# Designing a minibinder against FliN

The target is the flagellar motor switch phosphatase FliN from Eubacteriales.

Target sequence: MSEKFDRVLDIELKVSAILGRTQIALKDIFELSKGSLIELDTFEDQEVEITVNGRMIGYGQVVIVDDSFGVRITRILGEEELAKTLA

Starting binder sequence: SDDDEDVIVVRRGGDDAPVAVAALVALIRALKEEAEEDPDSIVNIQVKIDSDGDIDVDFSSVDDDNPRLSELFKGFRVSRRDFRRALRRED

Here is the predicted structure of the unmutated complex.
Amino acid sequence: MSEKFDRVLDIELKVSAILGRTQIALKDIFELSKGSLIELDTFEDQEVEITVNGRMIGYGQVVIVDDSFGVRITRILGEEELAKTLA
Amino acid sequence: SDDDEDVIVVRRGGDDAPVAVAALVALIRALKEEAEEDPDSIVNIQVKIDSDGDIDVDFSSVDDDNPRLSELFKGFRVSRRDFRRALRRED
């Protein structure tokens, strides 16, 4: 096999769904306690980005079933789109 | 254990269900100690779900001039086992 394929096989693939992001100033942390609510900013249309090793590969929706978290994939980027995110 | 009782609820904007993150609580406790000395520093927080259903939390400093925040983030990591323990409710 080519050396390039061997390197790909060594890569650990970590799939993630970005729930959201937020910023907080340290001075506001004084108000946090057990049970406090931190609200995350969302991506457009309440979809989440699905990433592999930090690179976006598609979109999904977060689902909660019996206190478990999951992601329903709604779209995966095509090969051309994926090549743009990998560059 | 004490980790099971120290959960901060994290919610996406809109009406998404809240996300309980015990590891975030531990980091916020450390950040409270720093906030008395450097209250204006800002922390970026990104929350994500792994393929195993574990919650990962990424932290970064917006203010590169605060070396204590950089050391906190280097020493802080969230393991899949810690998230599963925090999400597993026995109440």

All structures and binding changes here are computational predictions, unconfirmed by measurement.

## Lys48 to Pro

Q: Gain, loss or no change from Lys48 to Pro?

A: A predicted loss, so the starting binder remains the parent sequence. Lys48, in the binder's third strand, lies against target Ser16 and Ile18, while its neighbours hydrogen-bond to the target backbone. The variant has no reliable docked structure. Losing the long side chain may matter, and proline also tends to distort strands.

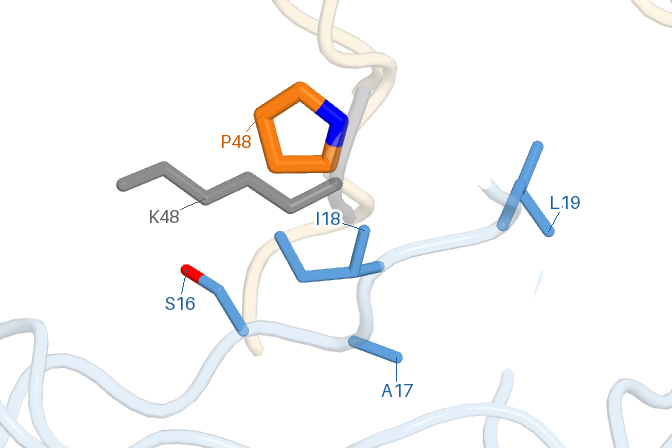
Lys48 to Pro near target Ser16 and Ile18, with the old side chain gray, the new one orange and target residues blue. These views use one predicted model apiece and draw its polar contacts as dashes; the description keeps to bonds found in a majority of the models.

## Asp50 to Trp and Ile55 to Asn

Q: What does combining Asp50 to Trp with Ile55 to Asn do to binding?

A: It reduces predicted binding, and the parent stays. Asp50 only grazes target Val15 and Ser16, while Ile55, in the fourth strand, rests on target Phe69. No convincing complex emerges. Either tryptophan's bulk or the loss of a hydrophobic partner for Phe69 could be responsible.

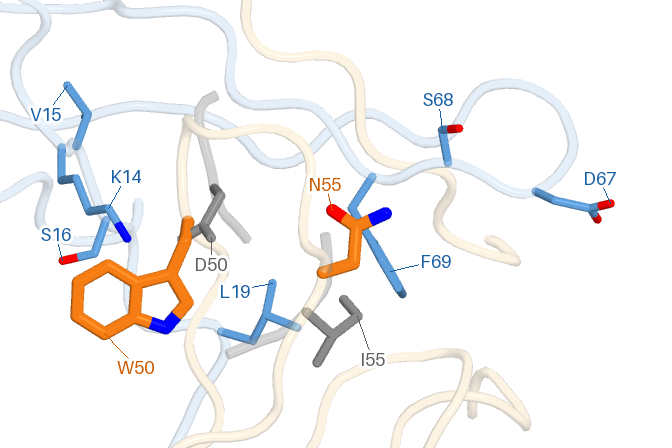
Asp50 to Trp and Ile55 to Asn, with target Val15, Ser16 and Phe69.

## Ser41 to Ala and Asp50 to Asn

Q: Do Ser41 to Ala and Asp50 to Asn improve complementarity with the target?

A: Yes, modelled binding improves, and both enter the parent sequence. Loop residue 41 keeps its backbone hydrogen bond to target Leu26, which needs no serine hydroxyl. The neutral Asn50 forms a hydrogen bond to target Ser16 that aspartate did not. That may help, but neither replacement is tested alone.

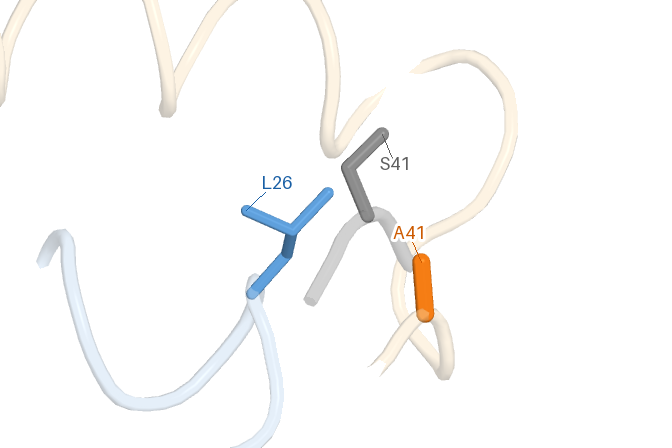
Ser41 to Ala beside target Leu26.

## Glu5 to Leu

Q: Glu5 to Leu would impair recognition of the target. True?

A: Not true; predicted recognition stays about steady, and the parent is kept. This first-helix position trades contact with target Lys34 for contact with target Leu32 and Ser33, apparently an even exchange.

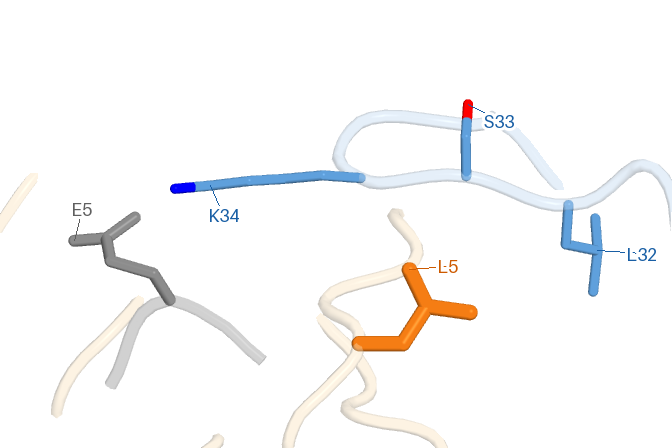
Glu5 to Leu near target Leu32, Ser33 and Lys34, with the old binder overlaid on the new pose.

## Ala35 to Met and Lys48 to Thr

Q: Is the variant with Ala35 to Met and Lys48 to Thr worth pursuing?

A: No, it is expected to bind worse and is dropped. Loop residue Ala35 nestles against target Leu26 and Phe30, where methionine may be too large. Threonine suits strands but lacks lysine's reach across target Ser16 and Ile18. Without a dependable docked model, the cause stays open.

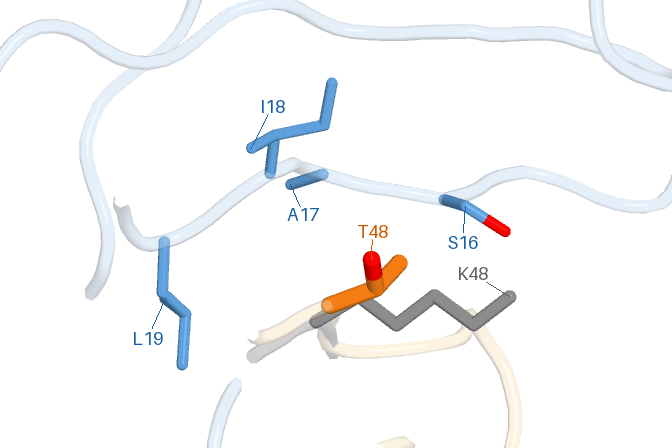
Lys48 to Thr near target Ser16 and Ile18.

## Asp15 to Leu and Ile49 to Leu

Q: True or false: Asp15 to Leu with Ile49 to Leu would boost affinity.

A: True, predicted affinity rises, and both are carried forward. Asp15, in the second strand, sits near the like-charged target Glu44. Leucine removes that charge and settles onto target Val62, Val63 and Ile64. Residue 49 keeps its hold on target Ala17 and Leu19 but moves from Val62 and Phe69 to Gly70 and Val71. Binder Val10 and Arg12 now reach Phe69. Less repulsion and more hydrophobic burial plausibly explain the joint gain.

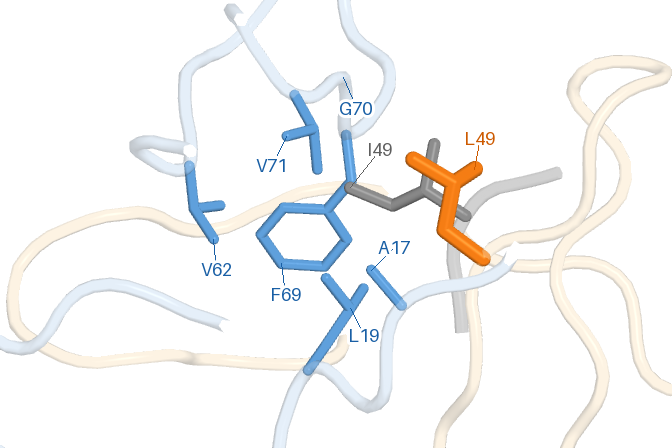
Ile49 to Leu among target Leu19, Val62, Phe69, Gly70 and Val71.

## Val7 to Ala

Q: Gain, loss or no change from Val7 to Ala?

A: Essentially no predicted change, so Val7 stays. This first-strand residue bonds to target Gly35 through its backbone, which alanine does equally well. Binder Asn50 loses its bond to target Ser16 at no evident cost.

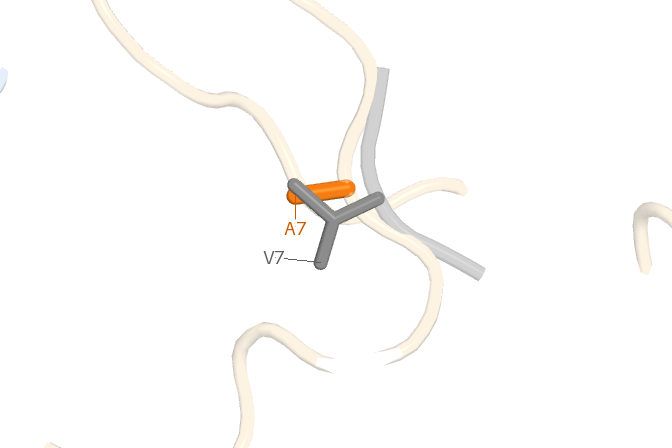
Val7 to Ala, with no target residue close enough to draw.

## Val9 to Ile and Glu37 to Leu

Q: How do Val9 to Ile and Glu37 to Leu affect binding?

A: They enhance computed binding and join the parent sequence. Ile9 preserves valine's contacts with target Gly35 and Leu37 and its backbone bonds to target Ser36 and Ile38. In a binder loop, Glu37 has no lasting contact, whereas leucine meets target Leu26, even as binder Ala35 lets go of Leu26 and Phe30. The new hydrophobic pairing may help, though the credit cannot be divided.

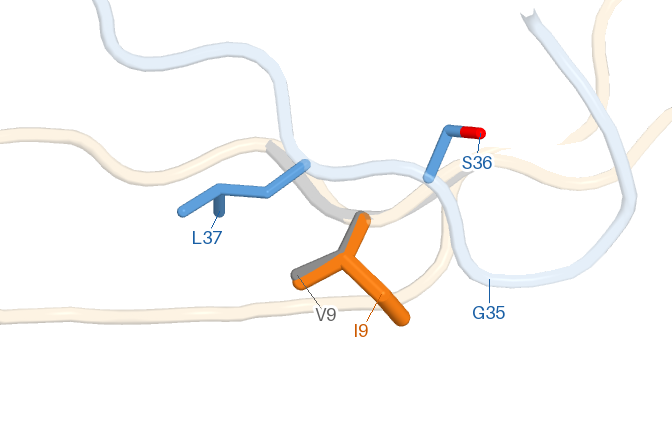
Val9 to Ile beside target Gly35, Ser36 and Leu37.

## Leu15 to Ala and Val43 to Ile

Q: Do Leu15 to Ala and Val43 to Ile improve the fit to the target?

A: No, modelled binding worsens, and neither is kept. Ile43, in the third strand, reproduces valine's contacts with target Ile24, Leu26 and Ile29. Ala15 reaches target Ile64 but no longer Val62 or Val63, making reduced hydrophobic coverage the likelier cause.

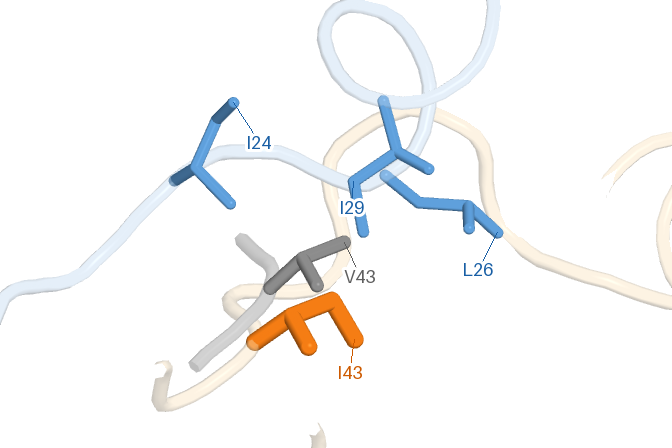
Val43 to Ile near target Ile24, Leu26 and Ile29.

## Arg11 to Gln and Phe59 to His

Q: Arg11 to Gln with Phe59 to His would impair recognition. True?

A: True, predicted recognition is severely impaired, and the parent stands. Arg11 lies along target Leu37 and Glu39, where a positive charge suits the acid. Phe59, in the fourth strand, covers target Ile29, a poorer setting for polar histidine. The variant finds no trustworthy binding arrangement, and either replacement could be the reason.

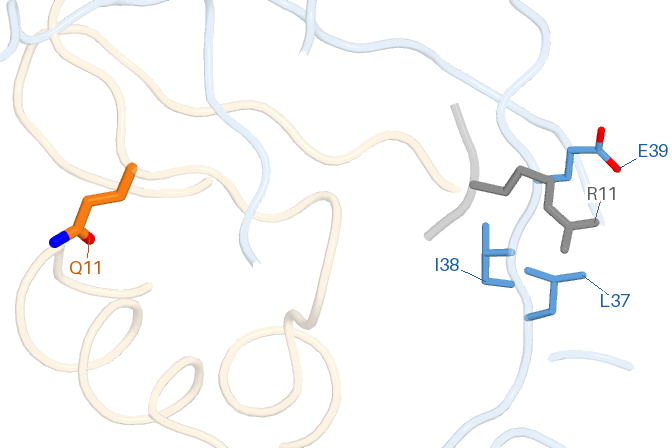
Arg11 to Gln near target Leu37, Ile38 and Glu39, with the variant overlaid on the earlier pose.

## Val10 to Ala and Lys32 to Leu

Q: Is the variant with Val10 to Ala and Lys32 to Leu worth pursuing?

A: No, it is predicted to bind far worse and is set aside. Second-helix residue 32 touches target Phe30 either way. Ala10 loses valine's packing against target Leu40 and Phe69 and takes up backbone bonds to Ile38 and Leu40. The binder shifts, and its first strand appears to slip register, perhaps because a hydrophobic anchor is missing.

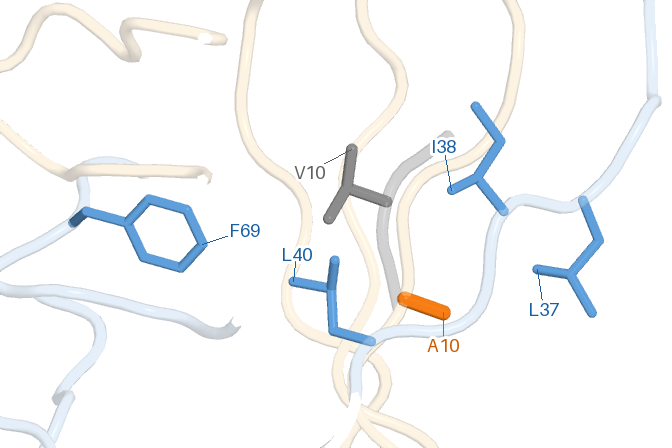
Val10 to Ala near target Ile38, Leu40 and Phe69.

## Pro18 to Phe

Q: True or false: Pro18 to Phe would boost affinity.

A: False; computed affinity falls, so proline stays. Pro18, in the second strand, just brushes target Asp67, and phenylalanine finds no stable partner. Contacts rearrange elsewhere, with binder Val10 leaving target Phe69 and binder Arg12 leaving target Leu40. Proline may help shape the binder here.

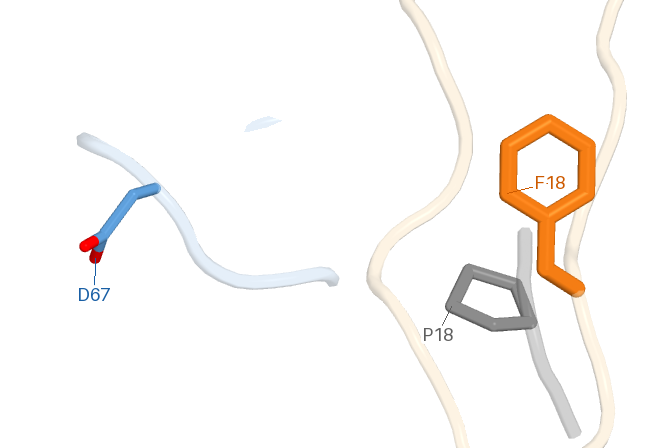
Pro18 to Phe near target Asp67.

## Asp2 to Ala

Q: Gain, loss or no change from Asp2 to Ala?

A: A predicted gain, and Ala2 enters the parent sequence. Neither residue at this first-helix position touches the target consistently, so the contacts do not explain the improvement.

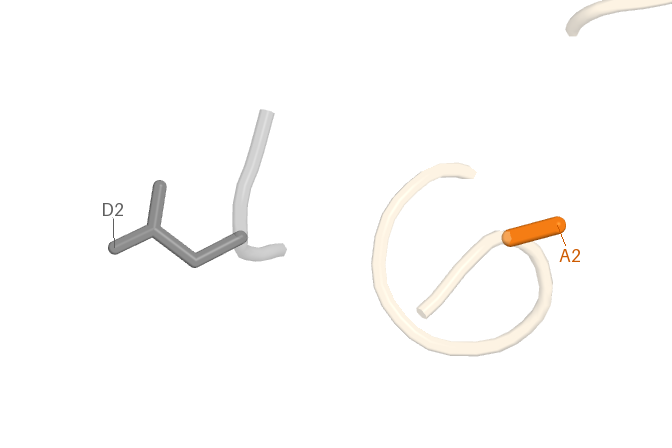
Asp2 to Ala, with the old binder overlaid on the new pose and no target residue close enough to draw.

## Ser51 to Ala

Q: What is the binding consequence of Ser51 to Ala?

A: Predicted binding is about unaltered, and serine is retained. Both small loop residues sit against target Lys14 and Val15. Ala51 adds a backbone bond to Val15 without clear benefit.

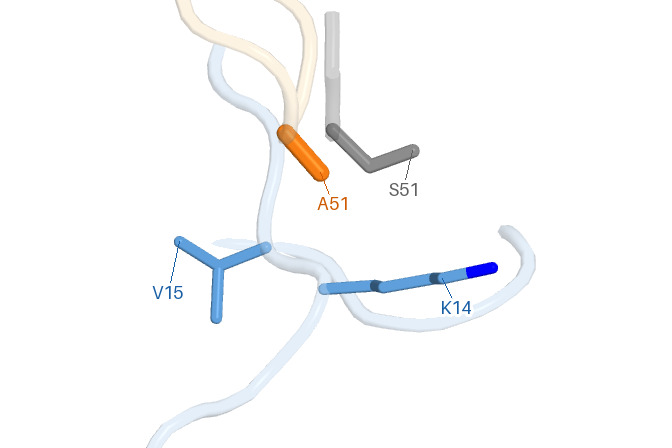
Ser51 to Ala beside target Lys14 and Val15.

## Val21 to Leu and Ile42 to Glu

Q: Do Val21 to Leu and Ile42 to Glu improve complementarity?

A: No, modelled binding worsens sharply, and both are discarded. Loop residue 21 gains a contact with target Ser33. In the third strand, Ile42 leans on target Gln23, which glutamate only skims, and binder Ile28 also loses target Leu32. Exchanging a strand-favoring, branched residue for a charged one may loosen this region, but Leu21 could contribute.

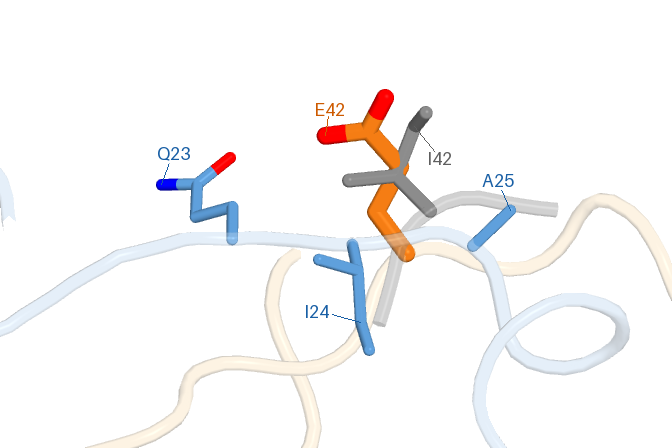
Ile42 to Glu near target Gln23, Ile24 and Ala25.

## Glu5 to Asp and Lys74 to Ala

Q: Glu5 to Asp with Lys74 to Ala would impair recognition. True?

A: Not true; expected recognition holds roughly level, and the parent is unchanged. Either acid at position 5 only grazes target Lys34, and third-helix residue 74 makes no persistent contact. Both positions appear peripheral.

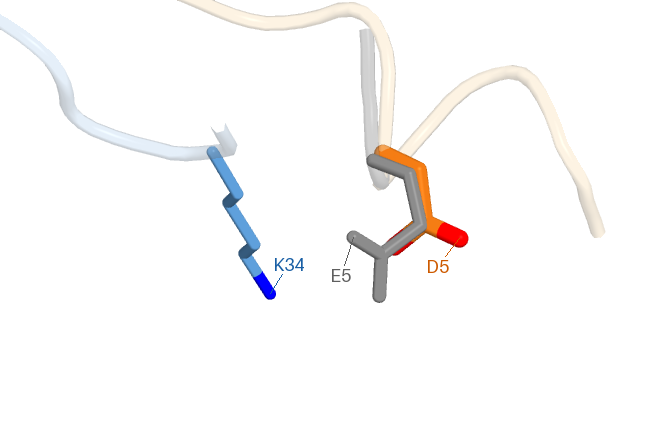
Glu5 to Asp near target Lys34.

## Val7 to Ser and Ala17 to Val

Q: Is the variant with Val7 to Ser and Ala17 to Val worth pursuing?

A: No, predicted binding is much worse, so the parent stays. Ser7 keeps the backbone bond to target Gly35. Ala17, in the second strand, fits against target Ser68 and Phe69, whereas valine touches only Phe69, which binder Val10 now loses. Since position 7 tolerates alanine, crowding at 17 is the stronger suspect, though serine is not tested alone.

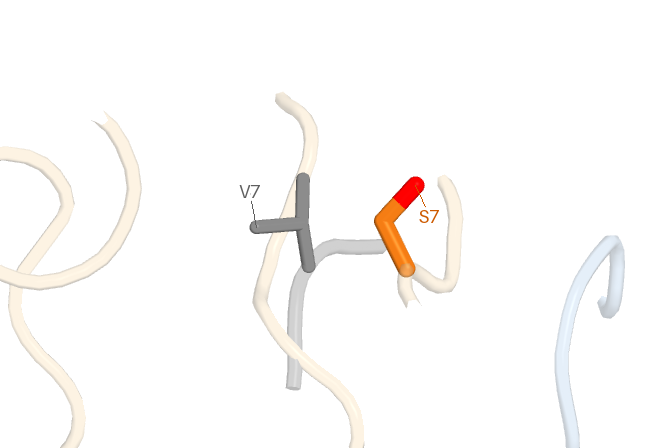
Val7 to Ser, with no target residue close enough to draw.

## What this target wants

The best design carries Ala2, Ile9, Leu15, Leu37, Ala41, Asn50 and Leu49. It is predicted to bind far better than the starting binder, with a confidently modelled interface.

Final binder sequence: SADDEDVIIVRRGGLDAPVAVAALVALIRALKEEAELDPDAIVNIQVKLNSDGDIDVDFSSVDDDNPRLSELFKGFRVSRRDFRRALRRED

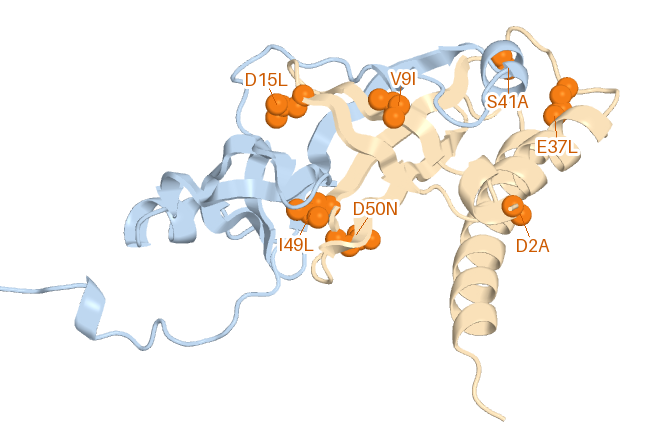
The final complex, with the target pale blue, the binder pale orange and side chains that differ from the start as orange spheres.

The predictions favor two binder strands paired with the target backbone: residues 7 to 11 along target Gly35 to Leu40, and residues 43 to 49 along target Ile24 back to Ala17.

Around them, the models favor hydrophobic side chains. Binder Val10 covers target Leu40 and Phe69, Leu15 covers Val62 to Ile64, and Val47 and Leu49 meet Leu19. Binder Leu31, Leu37, Val43 and Phe59 share the patch formed by target Leu26, Ile29 and Phe30. Polar contacts complete the modelled fit: binder Arg11 lies by target Glu39, Arg12 bonds to the target backbone, Asp40 pairs with target Lys27, and Asn44 and Gln46 bond to target Gln23 and Arg21.

The predictions also favor keeping Lys48, Pro18, Ile42 and a small residue at 17, while positions 5, 51 and 74 appear tolerant. They argue against proline at 48 and, less certainly because the replacements come in pairs, against an acid at 15 or 42, shrinking residues 10 or 15, and polar residues at 55 or 59.